# Side-chain swaps in a minibinder against a Chryseobacterium 2'-5' RNA ligase family protein

Target sequence: MLHHYSIVIHPQDSIIDLFKFFKKKLYNTIGKYGSYNSIAHITILEFDATDEELIFIIERLKRITLKEIPFDAVFDKVICSESSKAIFILPNKIGDEIFKKLLTKIRKQIKGDGNKSNAHLTIGRKLKPEQLKKSEDIFHDIKFDFHCNQIALRRLNEDIRQFEIIQIFPFHGKSCKETTEQLFFEF

Starting binder: MRRRRLRFIARTGGRRYRLEVPLDRPEARFARLVAFIFLRRRGGRLYAQVLVFDADTYDVLANVRSRLD

Co-folded model of the target and the binder:
Amino acid sequence: MLHHYSIVIHPQDSIIDLFKFFKKKLYNTIGKYGSYNSIAHITILEFDATDEELIFIIERLKRITLKEIPFDAVFDKVICSESSKAIFILPNKIGDEIFKKLLTKIRKQIKGDGNKSNAHLTIGRKLKPEQLKKSEDIFHDIKFDFHCNQIALRRLNEDIRQFEIIQIFPFHGKSCKETTEQLFFEF
Amino acid sequence: MRRRRLRFIARTGGRRYRLEVPLDRPEARFARLVAFIFLRRRGGRLYAQVLVFDADTYDVLANVRSRLD
């Protein structure tokens, strides 16, 4: 059976929760939009595979992540793009170069689609021009640390048209003992 | 005008750290708030990046980085 998959950098829960707040801000500005409920991630590639082909892809991901060292990057650039019809956040220059090395490494070993974009975290996509215009200036002073320590393999659930995580691949390279932790407070 | 301050205790690596974040915006004085704190160790030093939101409007009211140790 042929299924549709994606390989993504899966964020820590703190980033997922942060992006829920960004998505709520966008929702409050433009109303309901299709990607509101999607979980934040950095897409590496998408591909179709049979169950037999998937076994080899999983083995490759395991080998890559066995030696991959977790790293930190700063995201600090909000883009409202008419050409991409999206609002997303980019890493700074140092982070972009580190992500580029990781994405290139995986893209060389696993053939697929959507493998040309630089690393980014999406707040909203498939936005209409009027939605983008309303949203131009709602995200100010955004800057956060991203701890990159894992990749997820996801399968498209055709019934609900959503990707579901089927396997997580933690990075097992030399530990740096550094962590990013999220604390949540209401006042 | 006195500015509102948020105070937290952050726990990481088996240690506790005190953190204060001043909020300079007038609208923050009486706002319901949500704060996200990201802890990072770099060069042997511990930092917190703090994002503070208005819980009702989702506006960013502070975005600060503080050294904890």

All structures and binding changes described here are computational predictions rather than measurements.

## The binder's third strand

The swap F36Y adds a hydroxyl to binder Phe36, which packs against target Asp17, Leu18, Phe21, Gln182 and Phe184. When it is introduced, predicted binding declines. No reliable pose emerges, perhaps because this partly nonpolar site accommodates the hydroxyl poorly.

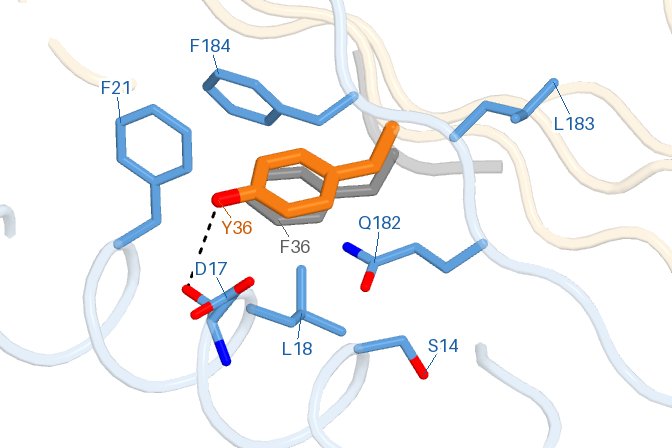
F36Y beside target Asp17, Leu18 and Phe21, with the old side chain gray, the new one orange and target residues blue. Only one of the repeated predictions is pictured each time, with dashes for its possible hydrogen bonds; the text follows the consensus of the predictions, so the two can differ.

R42Y replaces binder Arg42, which grazes target Glu178. Benchmarked against the starting design, the variant ranks lower for predicted binding. Its placement is uncertain, and so faint a contact hardly explains the decline.

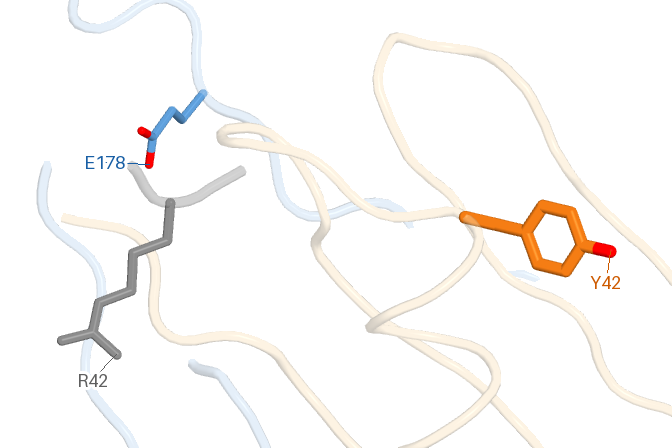
R42Y, laid onto the earlier pose, near target Glu178.

R41H alters binder Arg41, at the fringe of target Glu178 and Thr179. Predicted affinity is about level, and the starting design stays. His41 forms a backbone hydrogen bond with target Thr179, while binder Asn63 stops packing on target Asp141. Arginine appears dispensable here.

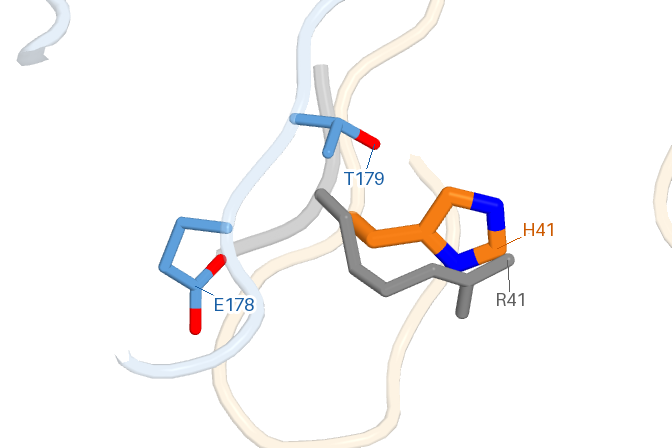
R41H near target Glu178 and Thr179.

R4K changes a binder loop residue that brushes target Phe187, and F36R removes the ring resting on target Leu18 and Phe21. With both introduced, modelled binding declines. The pose is unresolved; a charge against nonpolar side chains is a plausible cause, though the swaps are not separated.

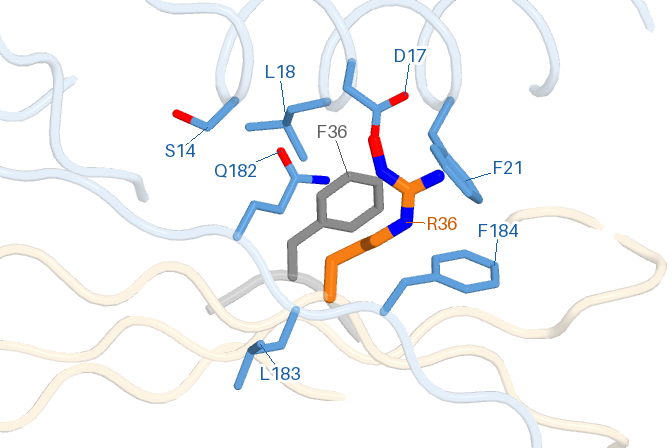
F36R beside target Asp17, Leu18 and Phe21.

## The target's helical face and the binder's loops

Q49N shortens a binder side chain on strand 4 that skims target Lys143, Phe144 and Asp145. Y58F removes the hydroxyl from a binder loop residue lying on target Phe21, Lys24, Lys25 and Asn28. The variant ranks far higher for predicted binding and becomes the best design so far.

Both residues keep their partners. Binder Asn63 and Arg65 gain contacts with target Lys143, while binder Arg40 loses its salt bridge to target Asp72 and binder Leu51 leaves target Leu18. A plain ring may suit target Phe21 and the lysines' hydrocarbon stems, but either swap could be responsible.

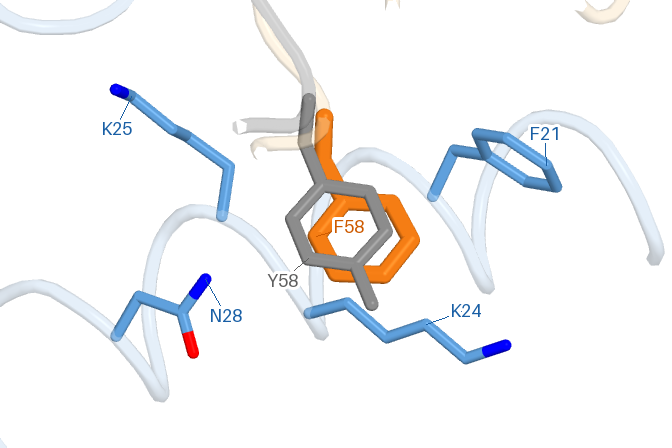
Y58F against target Phe21, Lys24, Lys25 and Asn28.

F8L shrinks a binder strand 1 residue resting on target Phe185 and Phe187, while F53W enlarges a strand 4 ring on target Leu18, Phe21 and Phe22. Predicted affinity falls sharply. No dependable pose is found, possibly reflecting lost aromatic packing, crowding by tryptophan, or both.

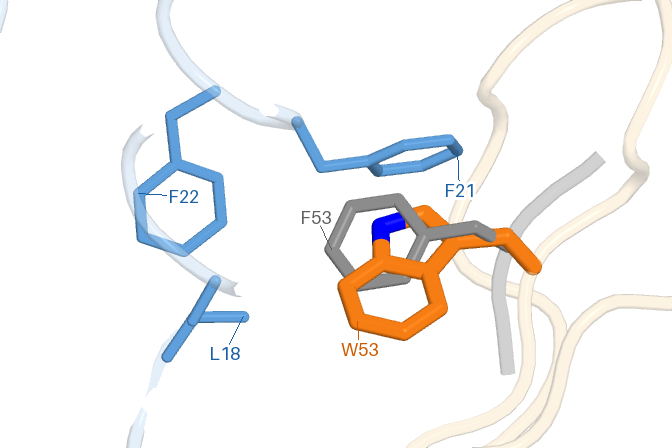
F53W beside target Leu18, Phe21 and Phe22.

F36D and F58N replace binder rings that share target Phe21, the first also covering Leu18 and the second Lys24 and Lys25. When they are introduced, computed binding drops steeply. The complex is poorly defined. Small polar groups probably cannot cover this surface, and binder Asp36 may repel target Asp17.

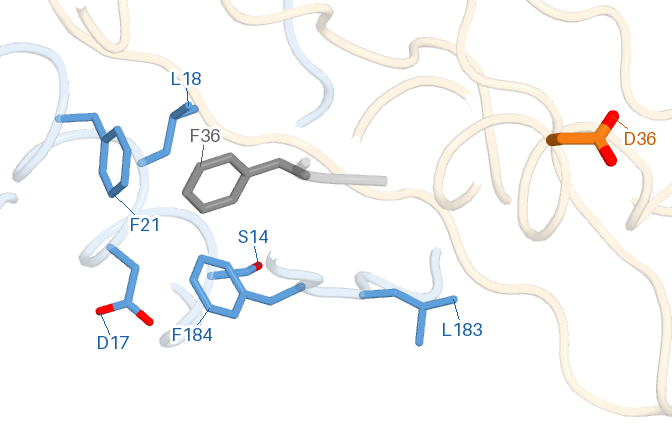
F36D, laid onto the earlier pose, near target Asp17, Leu18 and Phe21.

G44L adds a side chain at binder Gly44, a loop residue without steady target contact. Against the best design so far, it ranks far lower for predicted binding. The pose is uncertain and contacts offer no explanation, although the loop may need glycine's backbone freedom.

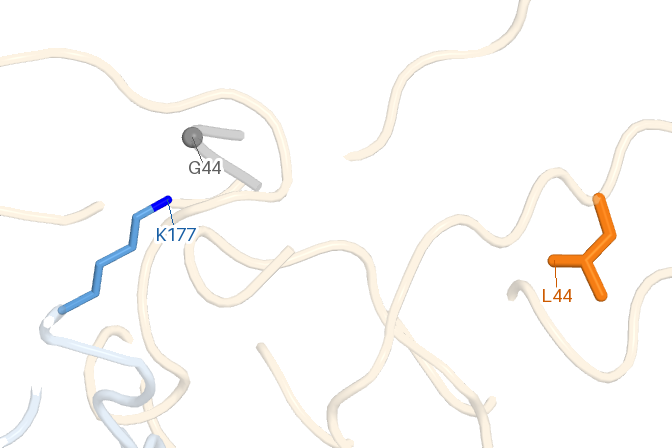
G44L, laid onto the earlier pose, near target Lys177.

## The binder's sheet and its margins

L33M changes binder Leu33, which packs and pairs backbones with target Phe187. F38Y adds a hydroxyl to binder Phe38, which touches target Ile15 and Gln182. Expected affinity is much reduced. Met33 keeps its contacts, but Tyr38 leaves target Ile15 and hydrogen-bonds to target Asp72, and binder Asn63 and Arg65 lose their new contacts with target Lys143. The hydroxyl may draw the ring away from nonpolar packing.

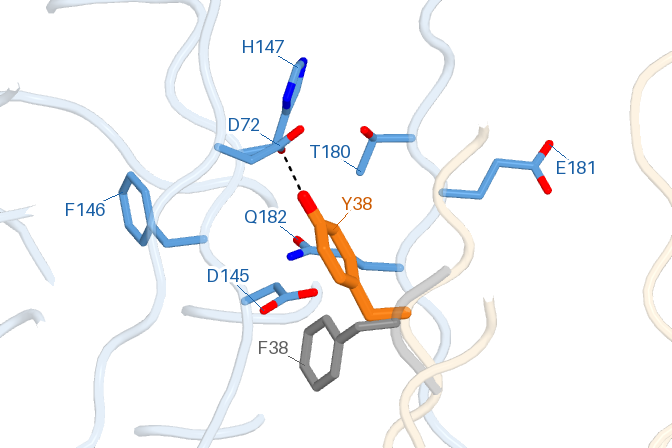
F38Y among target Asp72, Asp145, His147, Thr180 and Gln182.

D56T alters a binder loop residue just reaching target Asn28. N63H replaces binder Asn63 on strand 5, which hydrogen-bonds to the backbone of target Asp141 and Lys143. With these swaps, predicted binding declines sharply. Thr56 has no steady contact and His63 retains the hydrogen bonds, but binder Arg65 loses its packing on target Lys143 and its salt bridge to Asp145. The bulkier histidine may displace it.

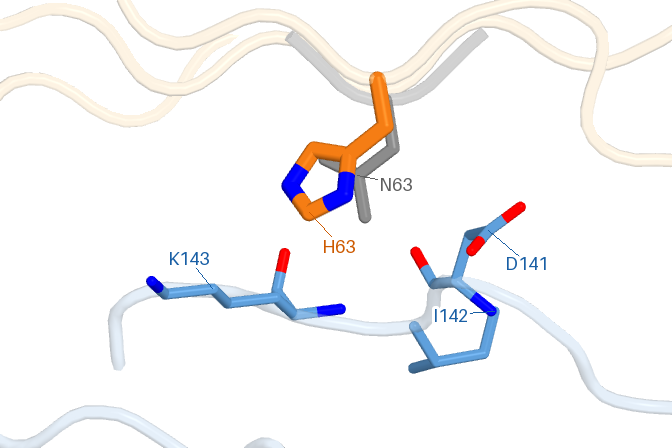
N63H beside target Asp141, Ile142 and Lys143.

F30D and A55F change binder loop residues that lack steady target contact. Benchmarked against the best design so far, the variant ranks higher for predicted binding and is carried forward. Asp30 remains out of contact and Phe55 only grazes target Phe21, but the pose shifts. Binder Phe38 and Leu51 settle on target Leu18, and binder Asn49 on target Asp145, while binder Leu33 and Val34 release target Phe187 and Phe184. The benefit seems indirect and cannot be assigned to either swap.

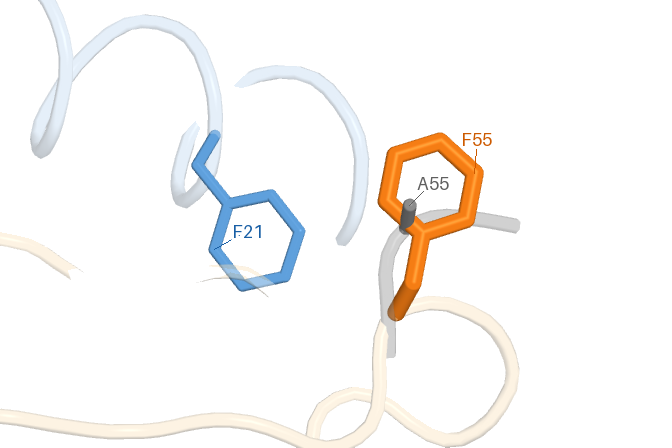
A55F near target Phe21.

I9V trims a binder strand 1 residue with no steady target contact, and L51F enlarges binder Leu51, which touches target Leu18. Modelled affinity falls far below the best design so far. Val9 pairs backbones with target Phe184, and Phe51 reaches target Leu18, Phe22 and Ile142 through Phe144. However, binder Phe38 loses target Ile15 and Phe144, suggesting that the added ring competes for its space.

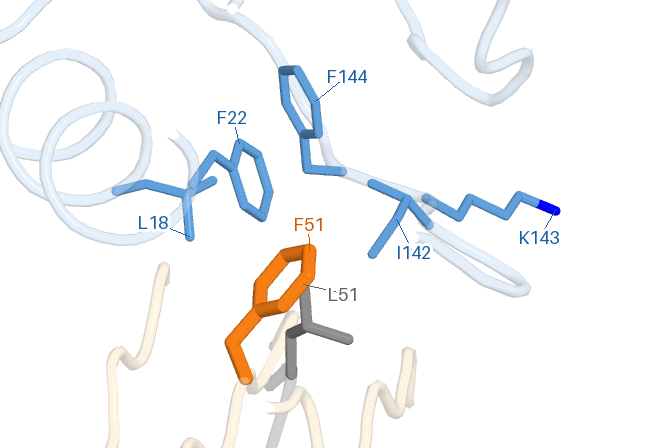
L51F among target Leu18, Phe22, Ile142, Lys143 and Phe144.

## Around target Leu18, Phe21 and Asp145

F58H puts a more polar ring in place of binder Phe58, which lies on target Phe21, Lys24 and Lys25. When it is introduced, predicted binding drops markedly. His58 keeps those partners and adds a backbone hydrogen bond to target Lys25. Yet the pose shifts toward the target's C-terminal tail, and binder Phe36 and Phe38 lose target Phe21 and Leu18, respectively. A nonpolar ring here apparently helps seat the whole sheet.

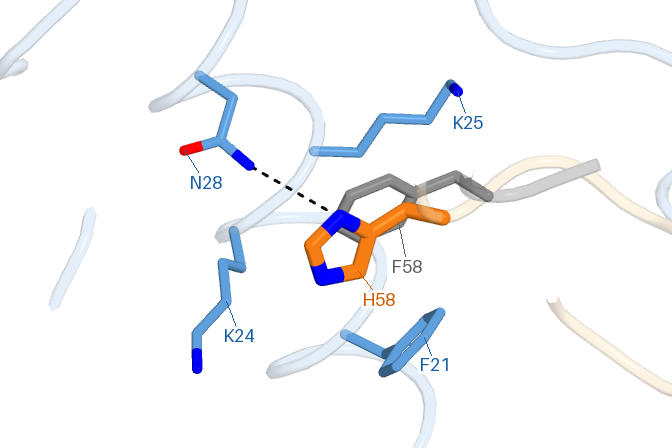
F58H against target Phe21, Lys24, Lys25 and Asn28.

I37Y enlarges binder Ile37, which brushes target Ser14. F38R puts a charge in place of binder Phe38, now packed among target Ser14, Ile15, Leu18, Phe144 and Asp145. The variant ranks far lower for computed binding. It has no trustworthy pose, plausibly because arginine fits this largely nonpolar site badly, though Tyr37 may contribute.

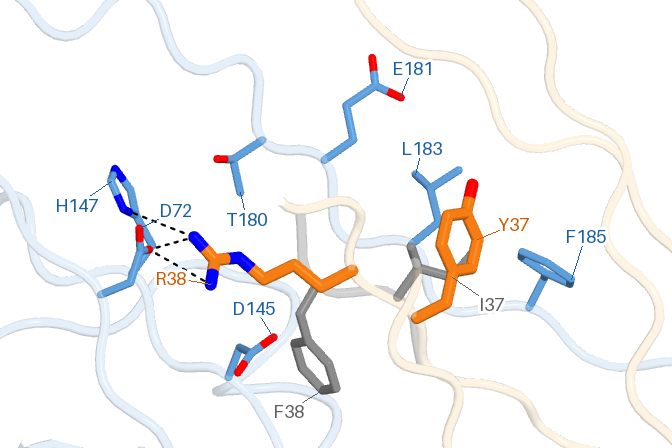
F38R and I37Y near target Asp72, Asp145, His147, Leu183 and Phe185.

L39F enlarges a binder residue that skims target His147, and F53E replaces the binder ring on target Leu18, Phe21, Phe22 and Ile142. Predicted affinity suffers a large decline. The pose is unresolved; the cost of burying a carboxylate among hydrophobic residues is a likely, but not isolated, cause.

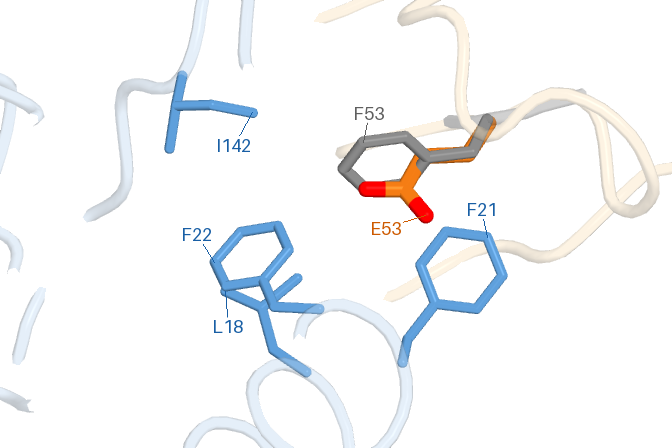
F53E, laid onto the earlier pose, near target Leu18, Phe21, Phe22 and Ile142.

F38S removes the binder ring covering target Ile15, Leu18 and Phe144, while V60M lengthens a binder loop residue touching target Asp141. With both in place, modelled binding weakens greatly. Met60 reaches target Ile142, which binder Phe53 loses, and Ser38 merely grazes target Ser14. Serine probably leaves the ring's site unfilled.

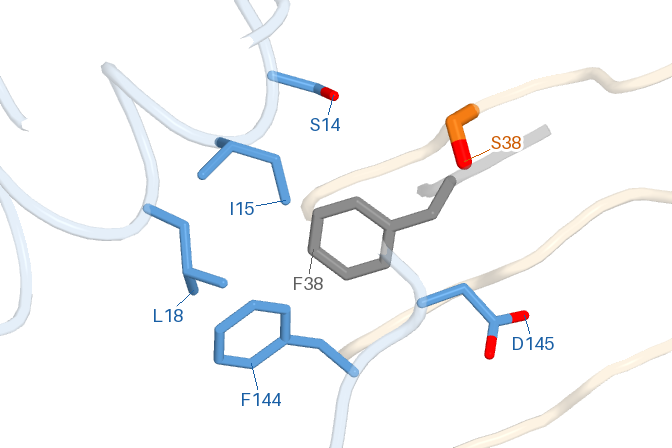
F38S beside target Ser14, Ile15, Leu18, Phe144 and Asp145.

R40N replaces binder Arg40, which packs on target Asp72 and Asp145 and forms a salt bridge with the latter. Benchmarked against the best design so far, it ranks higher for predicted binding and is kept. Asn40 touches both aspartates and hydrogen-bonds to target Asp145. A compact amide may satisfy this acid with less loss of flexibility, while binder Arg65 supplies a countercharge.

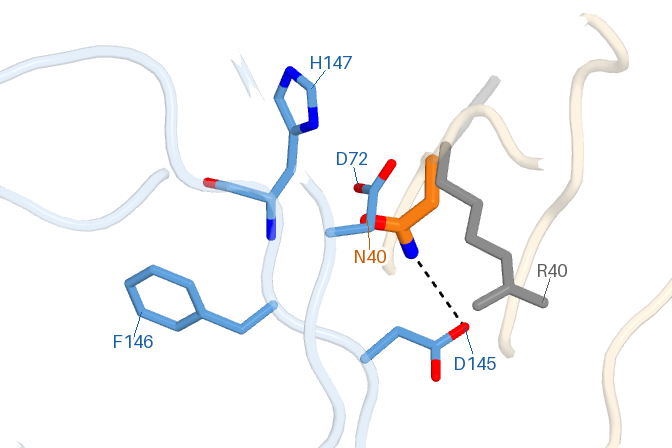
R40N beside target Asp72, Asp145, Phe146 and His147.

## What this target favors

The best design overall carries F30D, R40N, Q49N, A55F and Y58F. Its modelled interface is confident, and its predicted binding is far better than that of the start.

Final binder: MRRRRLRFIARTGGRRYRLEVPLDRPEARDARLVAFIFLNRRGGRLYANVLVFDFDTFDVLANVRSRLD

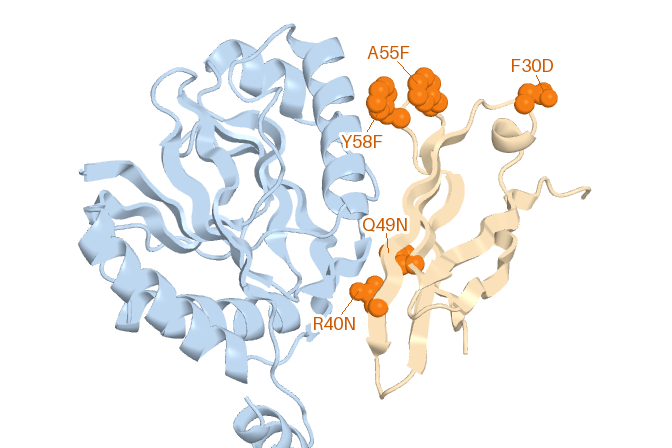
The whole final complex, with the target pale blue, the binder pale orange and side chains that differ from the start as orange spheres.

The predictions favor nonpolar coverage of the target's helical face. Binder Phe36 and Phe53 share target Leu18 and Phe21, Phe38 fills the site by target Ile15 and Phe144, and Phe58 lies across target Phe21, Lys24 and Lys25. Binder Val34 and Leu51 complete the patch. At its polar edge, binder Asn40, Asn49 and Arg65 engage target Asp145, and binder Asn63 hydrogen-bonds to the backbone of target Lys143. The starting contacts with the target's tail appear expendable.

The predictions disfavor polar or charged replacements for those phenylalanines, larger rings at binder positions 51 and 53, histidine at 63 and leucine in place of Gly44. The evidence is most direct at binder positions 36, 40, 44 and 58, where swaps are tested alone; elsewhere it rests on paired swaps and modelled contacts.